The target is a nonstructural protein, or possibly one domain of it, and the binder is a nanobody. The site spans helices and strands, with exposed hydrophobic side chains flanked by charged ones. All structures and binding effects here are computed, not measured in a laboratory.

Target sequence: MIYKIYSVKDAVAGQFSEPRIFMNEGLAVRWFKNLCEKSEIASDLSLYYLGEYDLESGAISSAPEFVMNGILEVAK

Starting nanobody: QVQLVESGGGLVQAGGSLRLSCAASGFTLSKMQNAWYRQAPGKEREWVAAITAREAYIKYADSVKGRFTISRDNAKNTVYLQMNSLKPEDTAVYYCYVSNNDQYWGQGTQVTVSA

A model of the two together, with the target as the first chain:
């Protein structure tokens, strides 16, 4: 079983949050949208895919890729 | 070198359809957030639609929901805006916008919808 690894980048801090795993990208996106609806700094946040985690082998792969900004309708 | 080239604008009667294209060179659109903005004369530029990297999420402004569709052809590195059921109030210059860490704007393409 493969889980997908995600993190939130804070552009002001220049740092990624603690990683979280999800069964699929749709769940990660839903979580991130909910986080941003409650956040005063949503405009500084972006979601990144980091890689995959194999629950059977314990293997982790790393392939960081940008997914989306915290607020889609605001130009940076 | 980075370039965004918009096309597909023009004059159309109300109720008609247009398809805007934004072809990119110098970067990969599927790894960025792509959006369309528009600006009518005397008005501020407004957001119309966005498609995220990896096609993870698509969002529309309320004024265009159900009439406009944003899409991306990754093989052609091109983002599209299909505009159906056009209204005179859709008249504007439409701009392609892409972002991740950096941001880039297209030159704009004029859309004019006559009554």
């Amino acid at each position: 079983m493969i889980y997908k690894i995600y993190s939130v980048k804070d552009a002001v801090a220049g740092q990624f949050s603690e990683p979280r795993i999800f069964m699929n990208e749709g769940l990660a996106v839903r979580w991130f949208k909910n986080l941003c609806e409650k956040s005063e700094i949503a405009s500084d946040l972006s979601l990144y895919y980091l890689g995959e985690y194999d629950l059977e082998s314990g293997a982790i792969s790393s392939a960081p890729e940008f997914v989306m900004n915290g607020i889609l309708e605001v130009a940076k | 070198q980075v370039q965004l080239v918009e096309s597909g604008g023009g004059l159309v009667q109300a109720g008609g359809s247009l398809r805007l294209s934004c072809a990119a060179s110098g970067f990969t659109l599927s790894k960025m957030q792509n959006a369309w903005y528009r600006q009518a004369p005397g008005k501020e530029r407004e957001w119309v639609a966005a498609i995220t990297a990896r096609e993870a999420y698509i969002k529309y402004a309320d004024s265009v929901k159900g009439r406009f569709t944003i899409s991306r052809d990754n093989a052609k590195n091109t983002v599209y805006l299909q505009m159906n059921s056009l209204k005179p109030e859709d008249t504007a210059v439409y701009y392609c916008y892409v972002s991740n860490n950096d941001q880039y704007w297209g030159q704009g393409t004029q859309v004019t919808v006559s009554a």

Numbering is sequential along each chain, not an antibody scheme. Each variant makes replacements in the template, the best nanobody so far, and is compared with it.

## Swapping charges

What does Arg54→Lys + Tyr57→Leu + Lys59→Glu + Ser99→Arg do? It comes out far behind in the prediction, with no reliable pose. In the template, Arg54 forms salt bridges with the target's Glu25 and Glu65, and Lys59 with its Glu73. Glu59 could turn that last attraction into repulsion, though any of the four replacements might contribute.

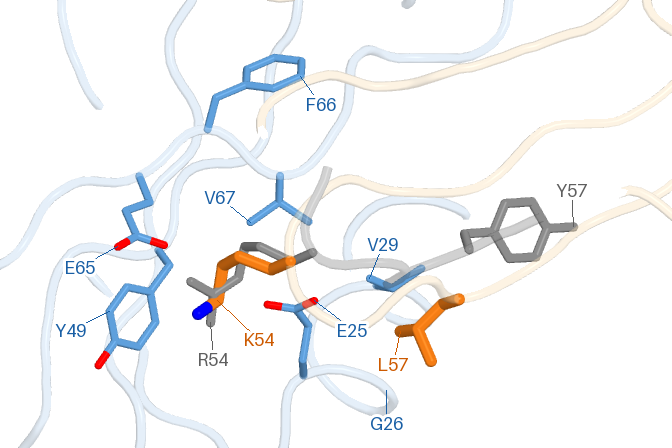
Arg54→Lys and Tyr57→Leu near target Glu25, Val29 and Glu65, with old side chains gray, new ones orange and target residues blue. These views use one predicted model apiece and draw its polar contacts as dashes; some don't hold up in repeat predictions, and the text doesn't count them.

## An extra methyl or two

Does Ala56→Val + Asn100→Gln help? The variant ranks lower. Gln100 keeps the contact with target Phe66. Val56 still meets target Glu25 and adds Val29, but the binder's Tyr57 loses Val29, suggesting that the branched side chain displaces its neighbour.

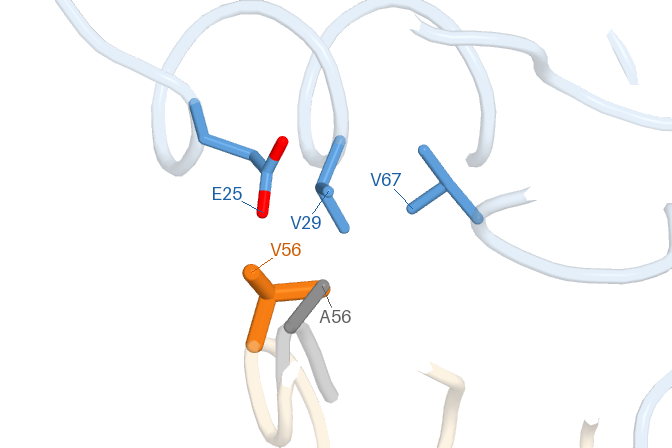
Ala56→Val beside target Glu25, Val29 and Val67.

## Acids in CDR3

How does Ala53→Ser + Tyr57→Phe + Asn100→Asp + Asn101→Glu fare? It underperforms badly in silico, and its placement is uncertain. Ala53 and Asn100 both rest against target Phe66 in the template, so added polarity and charge may suit that ring poorly.

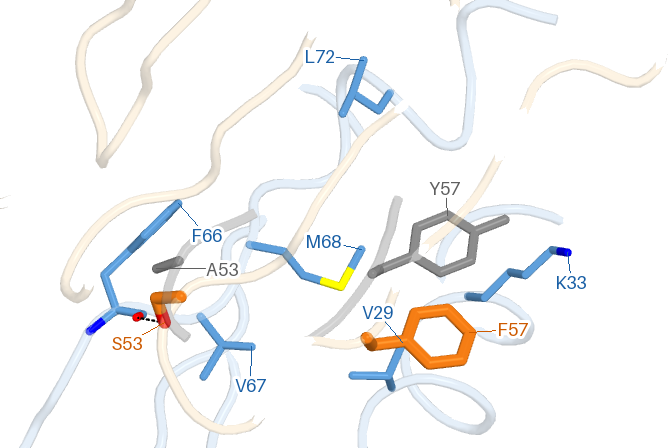
Ala53→Ser and Tyr57→Phe with target Val29, Lys33, Phe66 and Val67.

## Bulk in two loops

What about Thr52→Ile + Arg54→Lys + Ala56→Trp + Asn101→Tyr? This ranks lower, without a dependable pose. Lysine keeps the charge of Arg54 but lacks its broad guanidinium group, while tryptophan adds bulk where alanine meets target Glu25. Neither effect is isolated.

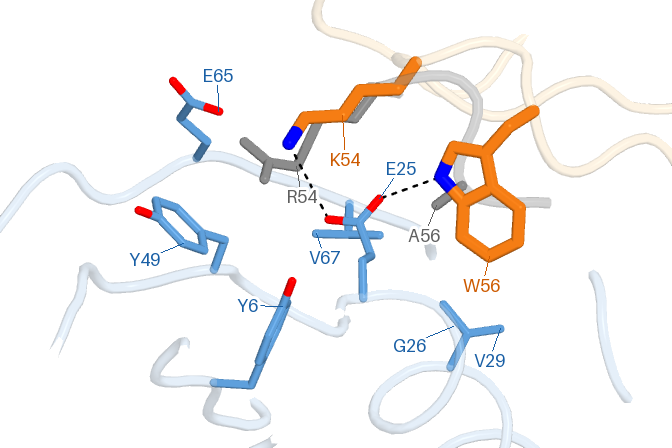
Arg54→Lys and Ala56→Trp near target Glu25, Tyr49 and Glu65.

## Two hydrophobic side chains

Is Ala53→Phe + Lys59→Leu a gain? It falls far behind in the prediction, with no clear docking position. Ala53 makes a backbone-to-backbone hydrogen bond with target Val67, a close approach that may leave no room for a ring. Leucine also cannot form the salt bridge to target Glu73.

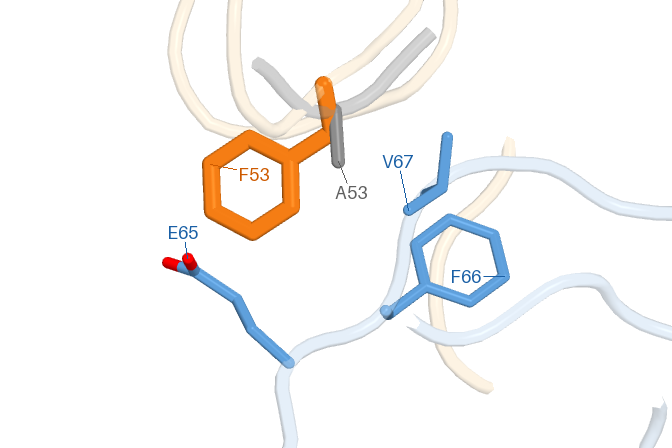
Ala53→Phe against target Glu65, Phe66 and Val67.

## Reworking positions 56 to 58

Where does Ala56→Gly + Tyr57→Phe + Ile58→Thr + Ser99→Ile land? It comes out ahead in the prediction and becomes the template.

Tyr57 lay against the target's Val29, Lys33, Met68 and Leu72, hydrogen bonding to Lys33. Phe57 instead covers Glu25, Gly26 and Val29 on the target helix. Gly56 gives up its contact with target Glu25, perhaps making room for the ring. Thr58 grazes target Lys33, and Ile99 trades a hydrogen bond to target Asn69 for light contacts. The credit belongs to the set.

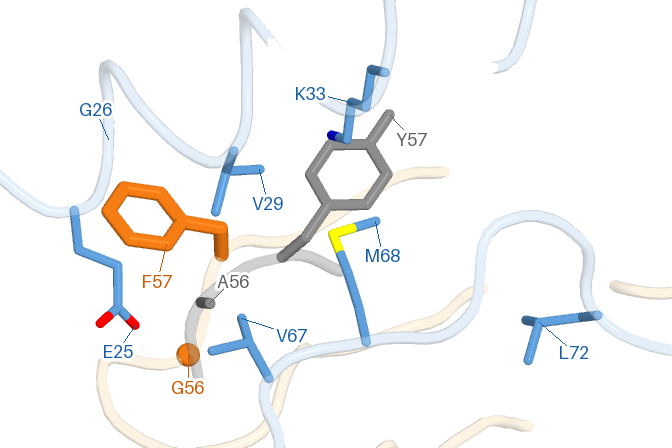
Tyr57→Phe and Ala56→Gly beside target Glu25, Gly26, Val29 and Lys33.

## A shorter amide and an acid

Can the nanobody take Gln33→Asn + Tyr97→Asp? The variant ranks far lower and finds no convincing pose. Gln33 lies against the target's Phe66, Met68 and Leu72 and hydrogen bonds to its Asn69 backbone, which asparagine may be too short to reach. Tyr97 only brushes target Leu72, but its replacement could matter too.

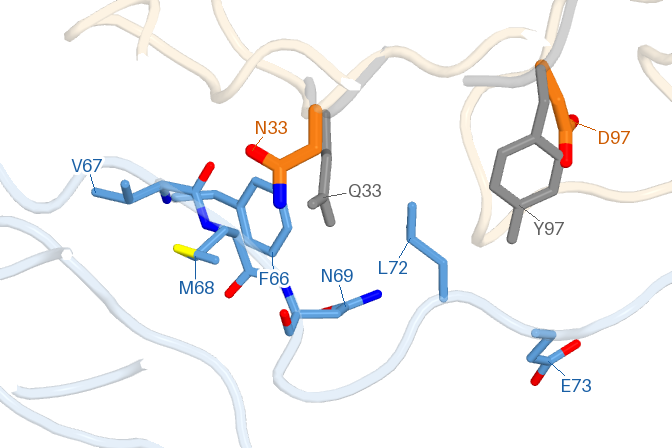
Gln33→Asn and Tyr97→Asp laid onto the template's pose, near target Phe66, Asn69 and Leu72.

## Glutamine at 52

What happens with Thr52→Gln alone? It underperforms by a wide margin in silico, leaving the pose unresolved. Thr52 nestles against target Val67 and Met68, where a longer polar side chain probably does not fit.

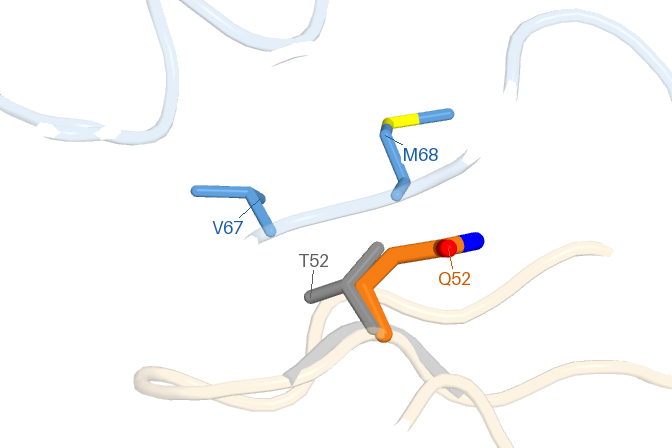
Thr52→Gln next to target Val67 and Met68.

## Tyrosine at 50

And Ala50→Tyr? It outperforms the template in silico and takes its place. Alanine hardly reaches target Leu72, whereas tyrosine packs against both Met68 and Leu72. The binder's Tyr97 also settles onto Leu72. The ring appears to fill unused space over this hydrophobic patch.

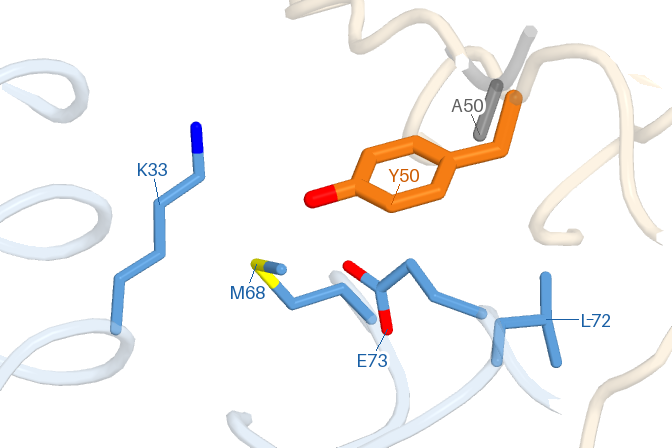
Ala50→Tyr with target Lys33, Met68, Leu72 and Glu73.

## Amide to acid at 33

Does Gln33→Glu make a difference? It ranks lower. Glutamate keeps the hydrogen bond to the target's Asn69 backbone but loses its Phe66. The binder's Tyr37 gains target Val74, while Lys59 loses its salt bridge. A charge probably sits less comfortably than an amide among these nonpolar groups.

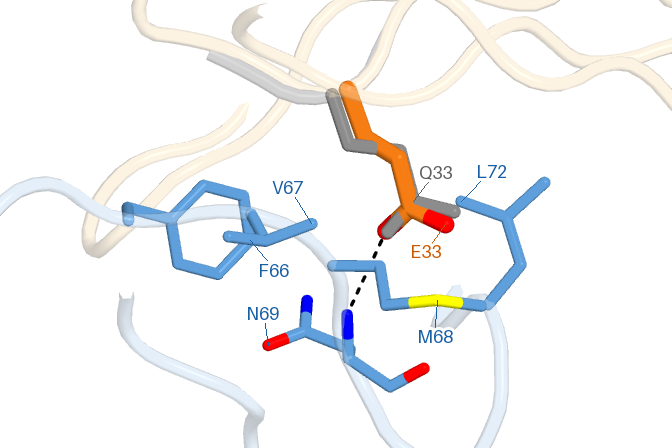
Gln33→Glu among target Phe66, Met68, Asn69 and Leu72.

## Proline and tyrosine

How about Ala35→Pro + Arg54→Tyr? The pair comes out far behind in the prediction, with no trustworthy pose. Tyrosine cannot reproduce the salt bridges to target Glu25 and Glu65. Ala35 has little contact with the target, but proline could distort the nanobody's backbone.

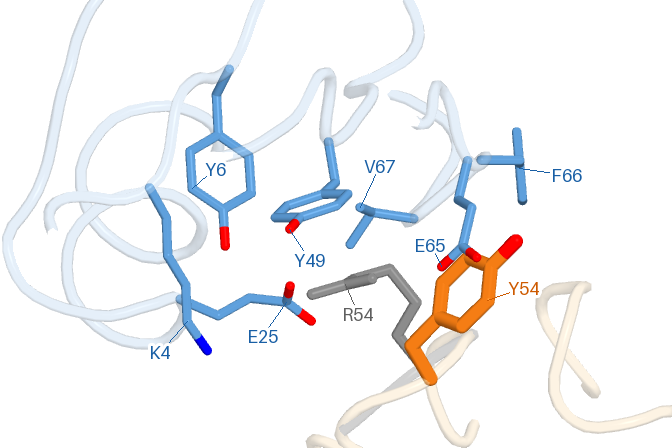
Arg54→Tyr laid onto the template's pose, near target Glu25, Tyr49 and Glu65.

## Changes in all three CDRs

What comes of Gln33→Met + Thr52→Lys + Phe57→Pro + Asn101→Phe? The variant ranks much lower and cannot be placed reliably. Methionine lacks the amide of Gln33, lysine brings length and charge toward target Val67 and Met68, and proline removes the aromatic ring from the target helix. Any could be costly.

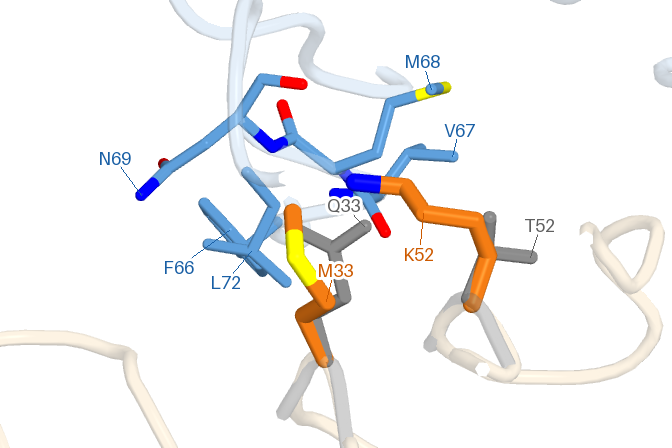
Gln33→Met and Thr52→Lys laid onto the template's pose, near target Val67, Met68 and Asn69.

## Polar groups at 50 and 54

How does Tyr50→Glu + Arg54→Gln compare? It underperforms heavily in silico. Glu50 retains target Leu72 but loses Met68. Gln54 hydrogen bonds to the target's Phe66 backbone, yet both arginine salt bridges disappear, as does that of Lys59. The new bond seems poor compensation.

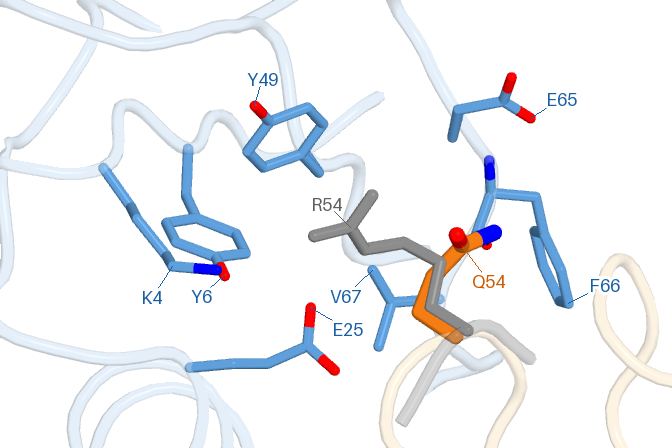
Arg54→Gln near target Glu25, Glu65, Phe66 and Val67.

## Reversing the charge at 54

What does Arg54→Asp do by itself? It ranks far lower, and the pose becomes uncertain. Arg54 sits near the target's like-charged Lys4, but also pairs with its Glu25 and Glu65. Those acids appear to dominate, and would repel aspartate.

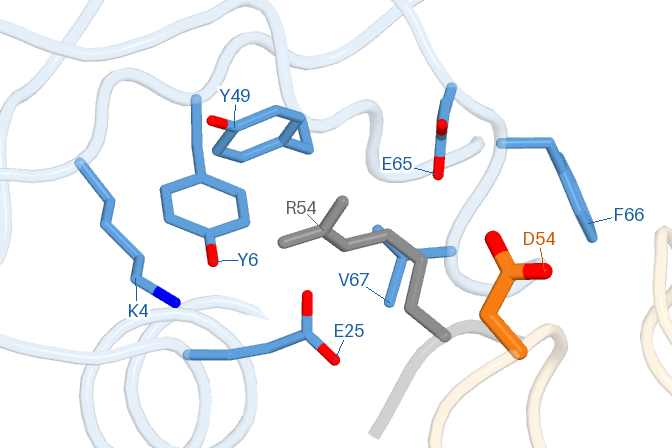
Arg54→Asp with target Lys4, Glu25 and Glu65.

## Trimming two side chains

Does Tyr50→Phe + Thr58→Ser change much? It comes out behind in the prediction. Phe50 still covers target Met68 and Leu72, and Ser58 still skims Lys33. The binder's Tyr37 and Trp105 gain contacts, but Lys59 loses target Glu73 and Tyr97 loses Leu72. The tyrosine hydroxyl may help position its neighbours, although the serine clouds that inference.

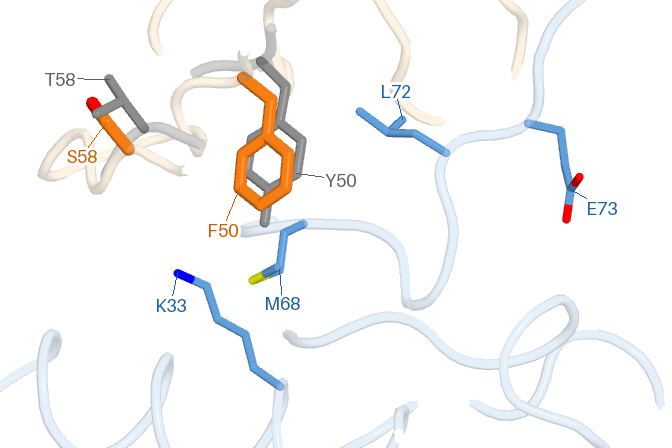
Tyr50→Phe beside target Met68, Leu72 and Glu73.

## Two phenylalanines

What follows from Gln33→Phe + Ala53→Phe? The variant falls far behind in silico, with no credible pose. Both original residues touch target Phe66 and hydrogen bond to the nearby target backbone. Two rings may crowd this close fit.

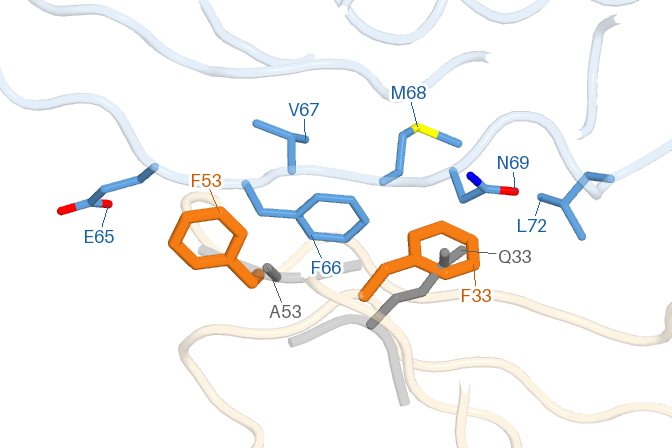
Gln33→Phe and Ala53→Phe around target Phe66, Val67 and Asn69.

## Aspartate at 97

How does Tyr97→Asp fare alone? It ranks far lower. Tyr97 now leans on target Leu72 and Lys76, whereas aspartate makes no lasting contact. The ring's reach and nonpolar surface seem more useful than a charge opposite to that lysine's.

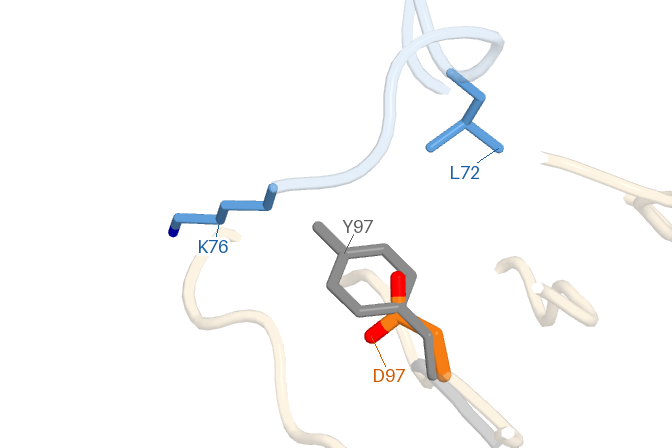
Tyr97→Asp near target Leu72 and Lys76.

## Proline and histidine

What is the effect of Thr28→Pro + Phe57→His? The pair outperforms the template in silico and is carried forward. His57 keeps target Glu25 and Val29 but lets go of Gly26, and its polar ring may suit the glutamate. Neither residue at position 28 has steady target contact. The binder's Trp47 gains packing on target Leu72 and a backbone hydrogen bond with Lys76. These contacts do not show which replacement is responsible.

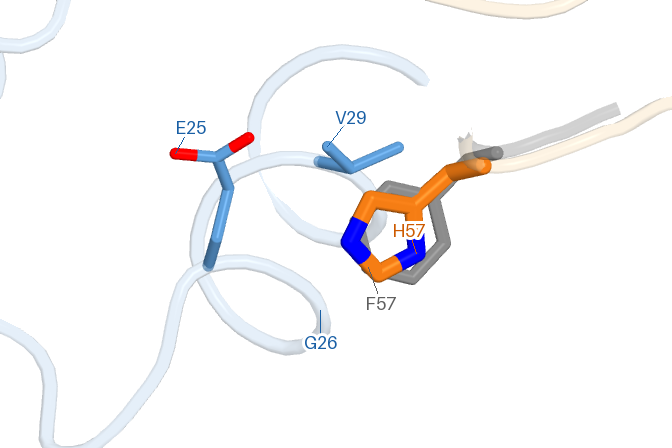
Phe57→His against target Glu25, Gly26 and Val29.

## What this target wants

That last variant is the best overall, far ahead of the start in the prediction and with a confidently modelled interface. It carries Thr28→Pro + Ala50→Tyr + Ala56→Gly + Tyr57→His + Ile58→Thr + Ser99→Ile.

Final nanobody: QVQLVESGGGLVQAGGSLRLSCAASGFPLSKMQNAWYRQAPGKEREWVAYITAREGHTKYADSVKGRFTISRDNAKNTVYLQMNSLKPEDTAVYYCYVINNDQYWGQGTQVTVSA

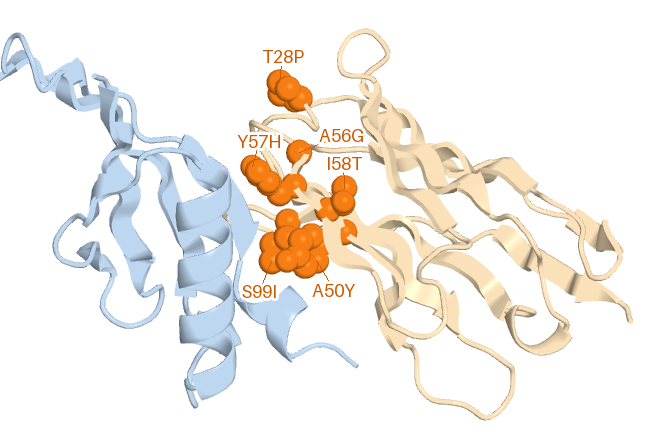
The final complex, with the target pale blue, the binder pale orange and side chains that differ from the start as orange spheres.

The predictions favor aromatic cover for the target's Met68 and Leu72. Binder Tyr50 reaches both, and in the final model also hydrogen bonds to target Glu73, while Tyr97, Trp47 and Tyr37 gather around Leu72. Along the target strand from Phe66 to Asn69, they favor compact residues at binder positions 52 and 53 and neutral glutamine at 33.

At the edges, the favored designs keep Arg54 for target Glu25 and Glu65, and Lys59 for target Glu73. They pair glycine at 56 with a ring at 57 over target Val29, though neither choice is tested alone.

The predictions argue most clearly against acids at binder positions 33, 54 and 97 and a long polar side chain at 52. Bulk at 53 or 56 also looks unfavorable, but appears only alongside other replacements.